# A minibinder on the edge strand of a sunflower polygalacturonase

The binder covers the N-terminal strand of a sunflower (Helianthus annuus) polygalacturonase sequence, along with the loop and short helix that follow. The 93-residue minibinder pairs its second strand with the target's and lays its first helix alongside.

Target sequence: MAVLATLNLHGNRISGKLPATLMNSSISILNLSRNAIEGNIPDVFGPRSYFMMMDLSHNNLKGPIPKTITSATYIGHLDLSYNHLCGAIPAVSWFEHLEASSFVNNDCLCGKPLKSC

Starting binder: GRIPIQLPIEREGRPDIRANIVLRVADGEMPDDPEDRLDVIEDAIEEFLSENYELILGSDGEDYDPEIEAEDLEADDDDVRARLRVRLRRRRR

Co-folded model of the target and the binder:
Amino acid sequence: MAVLATLNLHGNRISGKLPATLMNSSISILNLSRNAIEGNIPDVFGPRSYFMMMDLSHNNLKGPIPKTITSATYIGHLDLSYNHLCGAIPAVSWFEHLEASSFVNNDCLCGKPLKSC
Amino acid sequence: GRIPIQLPIEREGRPDIRANIVLRVADGEMPDDPEDRLDVIEDAIEEFLSENYELILGSDGEDYDPEIEAEDLEADDDDVRARLRVRLRRRRR
């Protein structure tokens, strides 16, 4: 059986929503940057999330960073910049090591590595 | 093993999507016959498209009826790589 390990849709004009099935998949490298993807990031991450790299930057995503993302402990690179996200950035040790550049240019994100809420 | 695939996706009435994917296949699960290898790849692509329908078509997915066709499949002698073409056709009334 072949399973999807890498999905790169960078730089298209995709305007759909993130499916929950995609965010709850076995993908390790996901690049959806620079599209027009809309809606919320599905709150479906868990300890079986194998994402190592996730770039969702430069889209039209809104709402909060899902609390379940803290369960995706394999993430070494995350970029949520240039969206319309709002709310507190989850306060867990591996998330605090991400660079501020991963979260800039959103509507109202707060918390490390950005300014306090 | 890993199989890198270039995947142009044609959407009727909308711009094409360029996807680059990598499939993972467990040791011993990839067929030896090249045609059987392409069938494994096509099945994985069809599953991906069916599971990610809303992302590819957007919030107005009811306008399209997904008829998934794999075309232009290539595999070289020593490695498997593939180029597939997918067409998404507008739903008829």

All structures and binding outcomes here are computed predictions, not measurements. Each variant is compared with the baseline, the best design so far. Residues belong to the binder unless marked as the target's.

## The paired strand and neighboring helix

The first variant changes Ile17 to Gln, Val22 to Leu, Leu23 to Trp and Ser59 to Asn. Ile17 rests on target Asn12 and Ile14, Val22 on target Thr6, and Leu23 on target Ala2 and Leu4; Ser59 has no steady partner. The calculation strongly disfavors it. Trp23 adds target Val3, but Glu51 and Asn52 lose target Thr21 and Leu22, so the bulky indole may displace the helix.

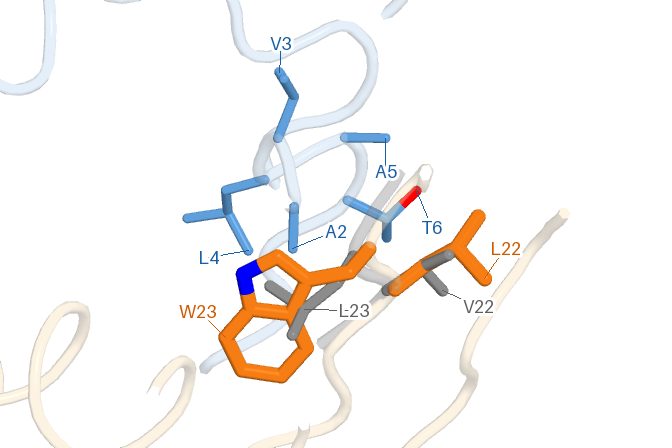
Val22 to Leu and Leu23 to Trp beside target Ala2 through Thr6, with old side chains gray, new ones orange and target residues blue. Throughout, dashed lines are the polar contacts of just the one model drawn; the text goes by what most predictions agree on, which may be fewer bonds.

Next come Ala19 to Leu, Arg24 to Tyr, Ile45 to Val and Phe48 to Ala. Ala19 grazes target Leu9, Arg24 covers target Val3 and Ala5, Phe48 meets target Leu4 and Leu7, and Ile45 lacks a partner. The ranking is about level, and the baseline stays. New packing on target Leu9, including by Leu19, may offset what positions 24 and 48 give up.

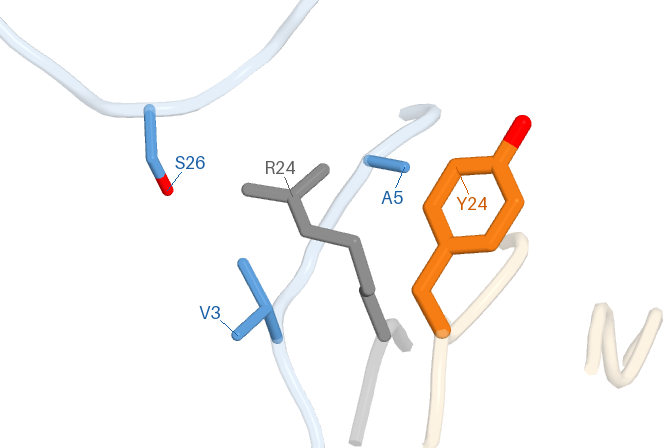
Arg24 to Tyr near target Val3 and Ala5.

Another variant takes Ile17 to Val, Ala19 to Gly and Leu55 to Phe, the last sitting on target Ile14, Pro19 and Ile37. It ranks worse. Phe55 reaches further, to target Leu18 and Leu32, but Val17 loses its packing, and glycine probably weakens the strand.

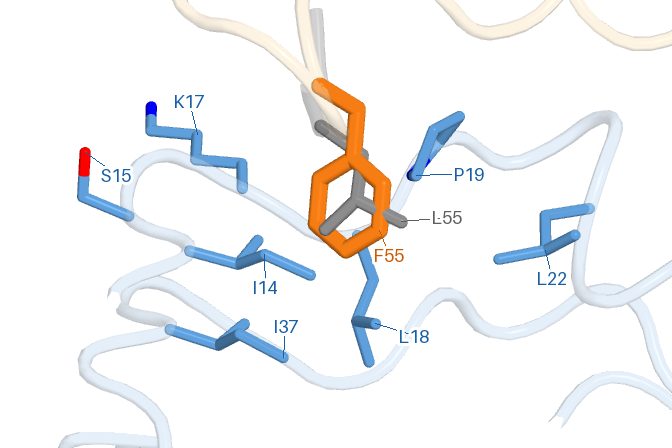
Leu55 to Phe among target Ile14, Leu18, Pro19 and Ile37.

## The face against the target's leucines

Ile17 to His, Ala19 to Ser, Ile21 to Ser and Phe48 to Ala come together; Ile21, like Phe48, lies against target Leu4 and Leu7. This variant ranks far worse, with no reliable docking. Since Ala48 was tolerated earlier, I suspect the polar strand replacements, alone or combined with it.

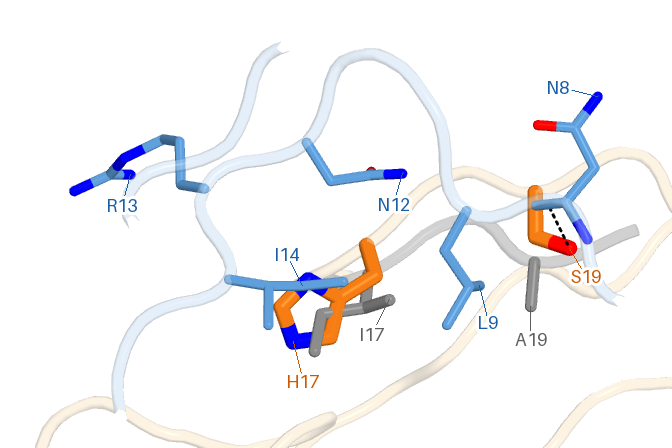
Ile17 to His and Ala19 to Ser near target Leu9, Asn12 and Ile14.

Now Asn20 goes to Leu, Ile21 to Leu, Val40 to Phe and Asn52 to Gln. Asn20 pairs with the backbone of target Asn8, Val40 brushes target Ala2, and Asn52 touches target Leu22. The calculation is essentially indifferent, so nothing is kept. Leu21 preserves the leucine contacts, while extra packing by Leu20 and Phe40 brings no net gain.

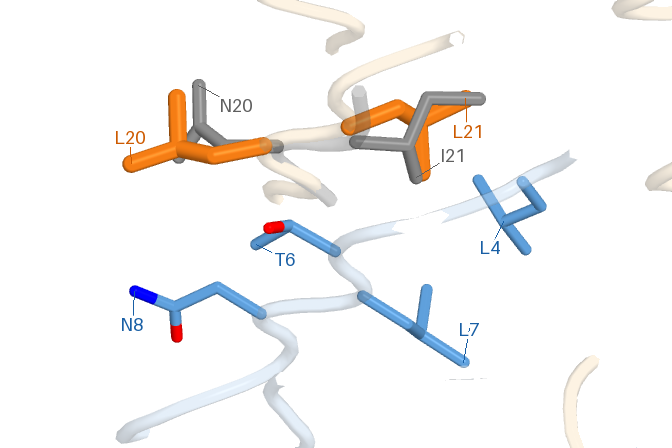
Ile21 to Leu and Asn20 to Leu beside target Leu4, Leu7 and Asn8.

The next variant has Pro15 to Val, Ile21 to Asp and Glu54 to Ser. Pro15 leans on target Arg13, and Glu54 skims target Gly16 and Lys17. It is heavily disfavored, and its placement becomes uncertain. Burying a carboxylate against the target's leucines is the likeliest cost.

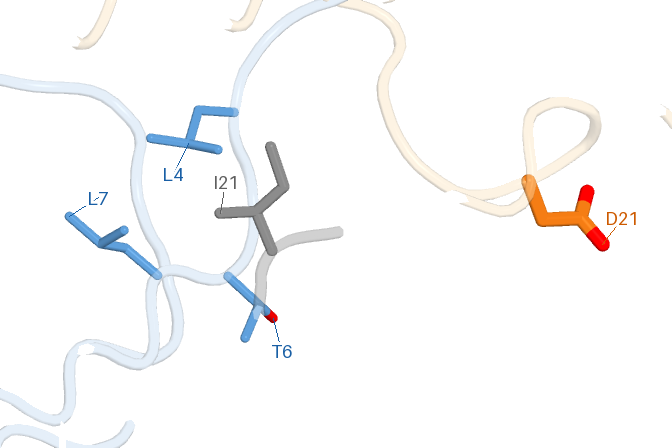
Ile21 to Asp near target Leu4 and Leu7, with the variant laid onto the baseline's pose.

Then come Val22 to Ile, Arg24 to Ala, Leu49 to Val and Gly58 to Asp. The first two belong to the strand pairing, Leu49 has no steady contact, and Gly58 grazes target Ser15. The variant ranks better and becomes the baseline. Ile22 and Ala24 retain their backbone hydrogen bonds, and Asp58 adds a hydrogen bond to target Ser15, one plausible contributor.

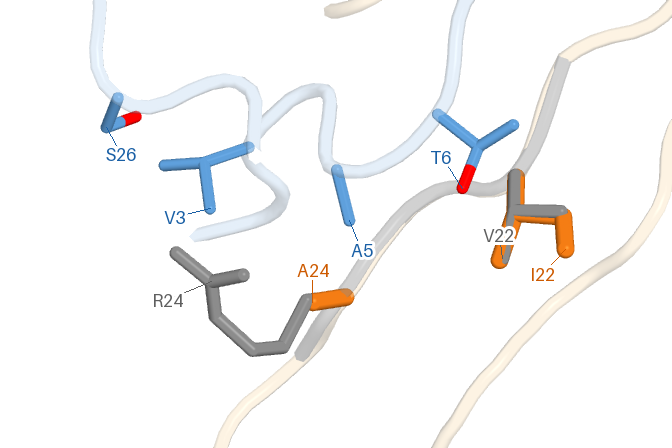
Val22 to Ile and Arg24 to Ala opposite target Val3, Ala5 and Thr6.

Ile21 to Met, on the leucines, is joined by Ala44 to His and Glu51 to Gln. Ala44 scarcely reaches target Ala2, and Glu51 makes a backbone hydrogen bond to target Thr21. The calculation favors this set, which carries forward. Met21 and Gln51 keep those contacts, while His44 packs on target Ala2 and hydrogen-bonds to its backbone. That may outweigh Asp58 losing target Ser15 and approaching the like-charged target Glu38.

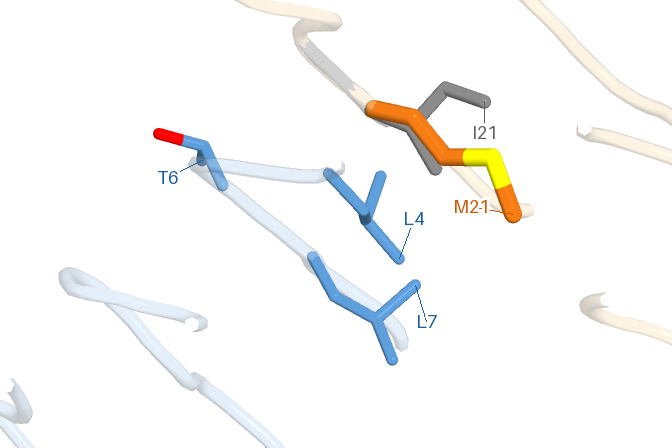
Ile21 to Met against target Leu4 and Leu7.

## The contacts with the target's loop and helix

Here the edits are Arg11 to Phe, Ala26 to Val, Leu55 to Phe and Asp58 to Glu. Arg11 brushes target Arg13, Ala26 pairs with target Met1, Leu55 covers its hydrophobic patch, and Asp58 rests on target Gly16. The result ranks much worse. Glu58 bonds to target Ser15, but Pro15 and Ile17 lose their packing. Phe55 again spreads wider, perhaps crowding the target's loop.

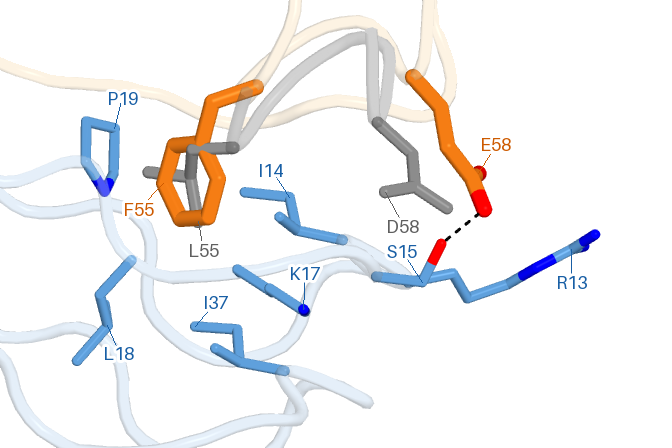
Leu55 to Phe and Asp58 to Glu near target Ile14, Ser15 and Pro19.

Arg11 to Gln accompanies Val40 to Ile and Asn52 to Gln. Val40 now has no steady partner, and Asn52 only skims target Pro19 and Leu22. This is strongly disfavored. Gln52 packs on target Leu22, while Gln11 leaves target Arg13, Phe48 leaves target Leu4, and Glu54 loses a backbone bond to target Lys17. These changes hardly explain so large a drop.

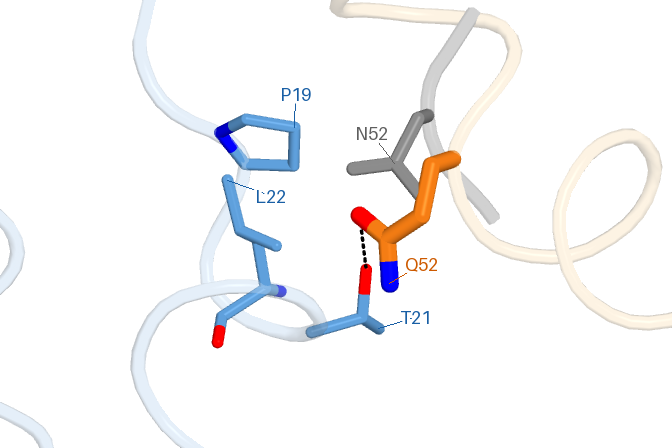
Asn52 to Gln beside target Pro19, Thr21 and Leu22.

## The strand near the target's N-terminus

Arg11 to Gln returns with Asp16 to Glu, Ile22 to Lys and Ala24 to Lys. Asp16 grazes target Asn12, Ile22 packs on target Thr6, and Ala24 pairs with target Val3. The variant ranks far worse and finds no dependable binding mode. Lysine at 22 may support the strand less well than a β-branched residue, though losing Arg11 could also matter.

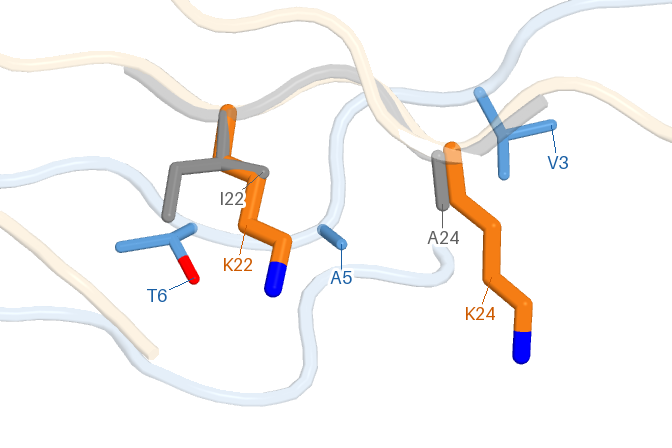
Ile22 to Lys and Ala24 to Lys opposite target Val3, Ala5 and Thr6.

Met21 to Ile, Ala24 to Arg and His44 to Ala restore starting residues facing target Leu7, Val3 and Ala2, alongside Asp58 to Glu by target Gly16. The calculation disfavors this sharply. The binder shifts: Arg24 regains target Ala5, but Ile21 misses target Leu7, Glu58 has no partner, and His44's hydrogen bond is gone. Loosening both ends of the interface is a plausible cause.

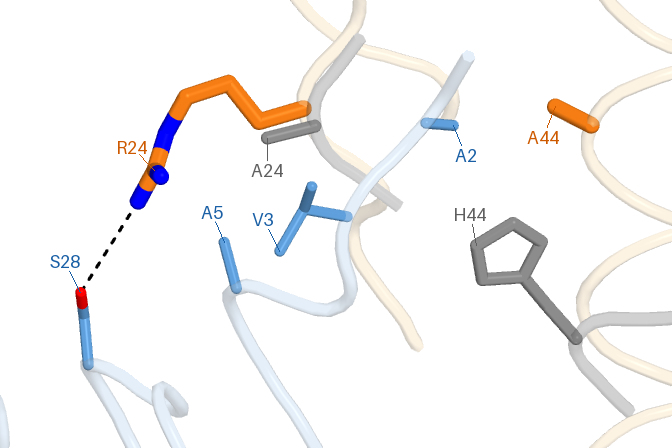
Ala24 to Arg and His44 to Ala near target Ala2, Val3 and Ala5.

## The periphery

Pro66 to Val and Glu67 to Ser alter the third strand, where neither residue holds the target. The pair ranks better and enters the baseline. Neither new residue makes steady contact, although Leu55 gains a backbone bond to target Gly16. Replacing proline may regularize the sheet.

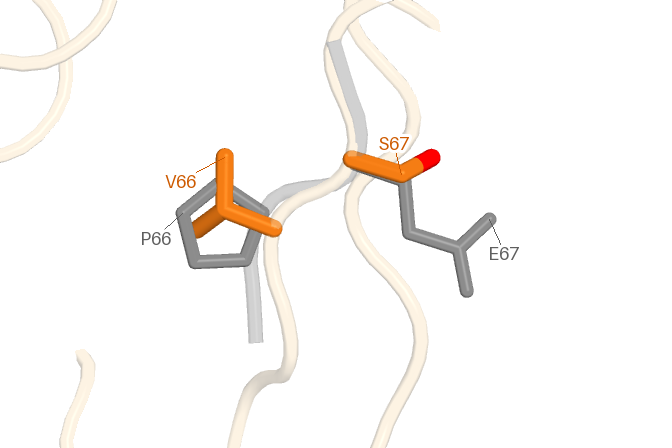
Pro66 to Val and Glu67 to Ser, with no target residue close enough to draw.

Next are Arg14 to Leu, Asp16 to Pro, Arg37 to Val and Leu84 to Phe; only Asp16 touches the target, lightly, at Asn12. The variant is favored and becomes the baseline. The contacts are unchanged and offer no explanation, though Pro16 might stiffen its loop.

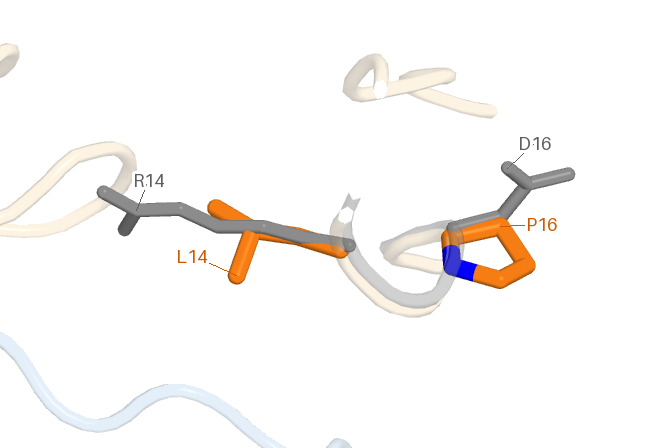
Asp16 to Pro and Arg14 to Leu, with no target residue near enough to show.

## The strand and helix together

Met21 to Lys, Ala24 to Glu, Phe48 to Tyr and Gln51 to Ile alter contacts with target Leu4, Leu7, Val3 and Thr21. The ranking is much worse, and no trustworthy complex emerges. A charge against the leucines is again my first suspect.

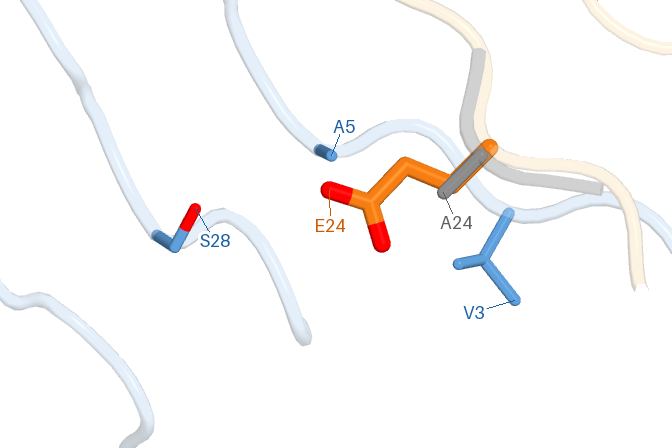
Ala24 to Glu near target Val3 and Ala5, with the variant superposed on the baseline's pose.

Another set combines Arg2 to Met, Ala19 to Leu, Leu23 to Tyr and Asp58 to Leu. Arg2 lacks a partner, Ala19 grazes target Leu9, Leu23 meets target Leu4, and Asp58 now forms a salt bridge with target Lys17. It is strongly disfavored. Leu19 and Tyr23 pack more widely, but the salt bridge disappears, as do hydrogen bonds from Arg11 and Gln51. An aromatic at 23 may again be too large.

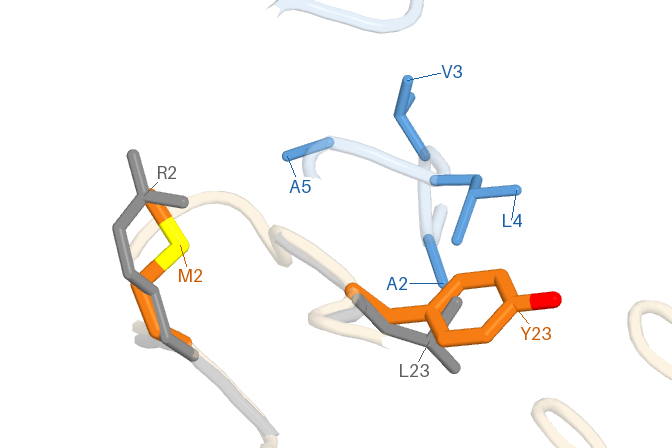
Leu23 to Tyr and Arg2 to Met, with target Ala2 through Ala5.

## What the surface asks of a binder

The best design is the baseline completed by Arg14 to Leu, Asp16 to Pro, Arg37 to Val and Leu84 to Phe. It ranks far better than the start, with a confidently predicted interface.

Final binder: GRIPIQLPIEREGLPPIRANMILAVADGEMPDDPEDVLDVIEDHIEEFVSQNYELILDSDGEDYDVSIEAEDLEADDDDVRARFRVRLRRRRR

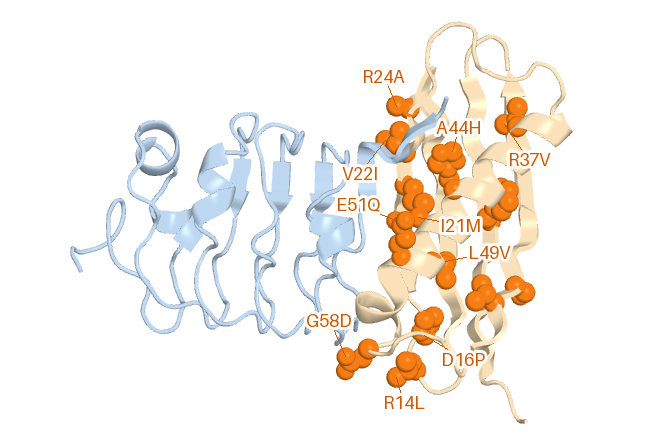
The final complex, target pale blue and binder pale orange, with side chains that differ from the start as orange spheres.

Because edits came in groups, individual preferences remain inferences. The predictions favor backbone pairing from binder positions 20, 22 and 24, with β-branched Ile22 over target Thr6; alanine suffices at 24. Hydrophobic Met21, Leu23 and Phe48 cover target Leu4 and Leu7, while Ile17 and Leu55 cover target Ile14. At the rim, the predictions favor polar anchors: His44 on target Ala2, Gln51 on target Thr21, Arg11 on target Arg13, and Asp58 beside target Lys17, despite nearby target Glu38.

They disfavor variants with a polar or charged residue at 21, an aromatic at 23 or 55, or a replacement for Arg11. Wider packing alone does not reliably improve predicted binding here.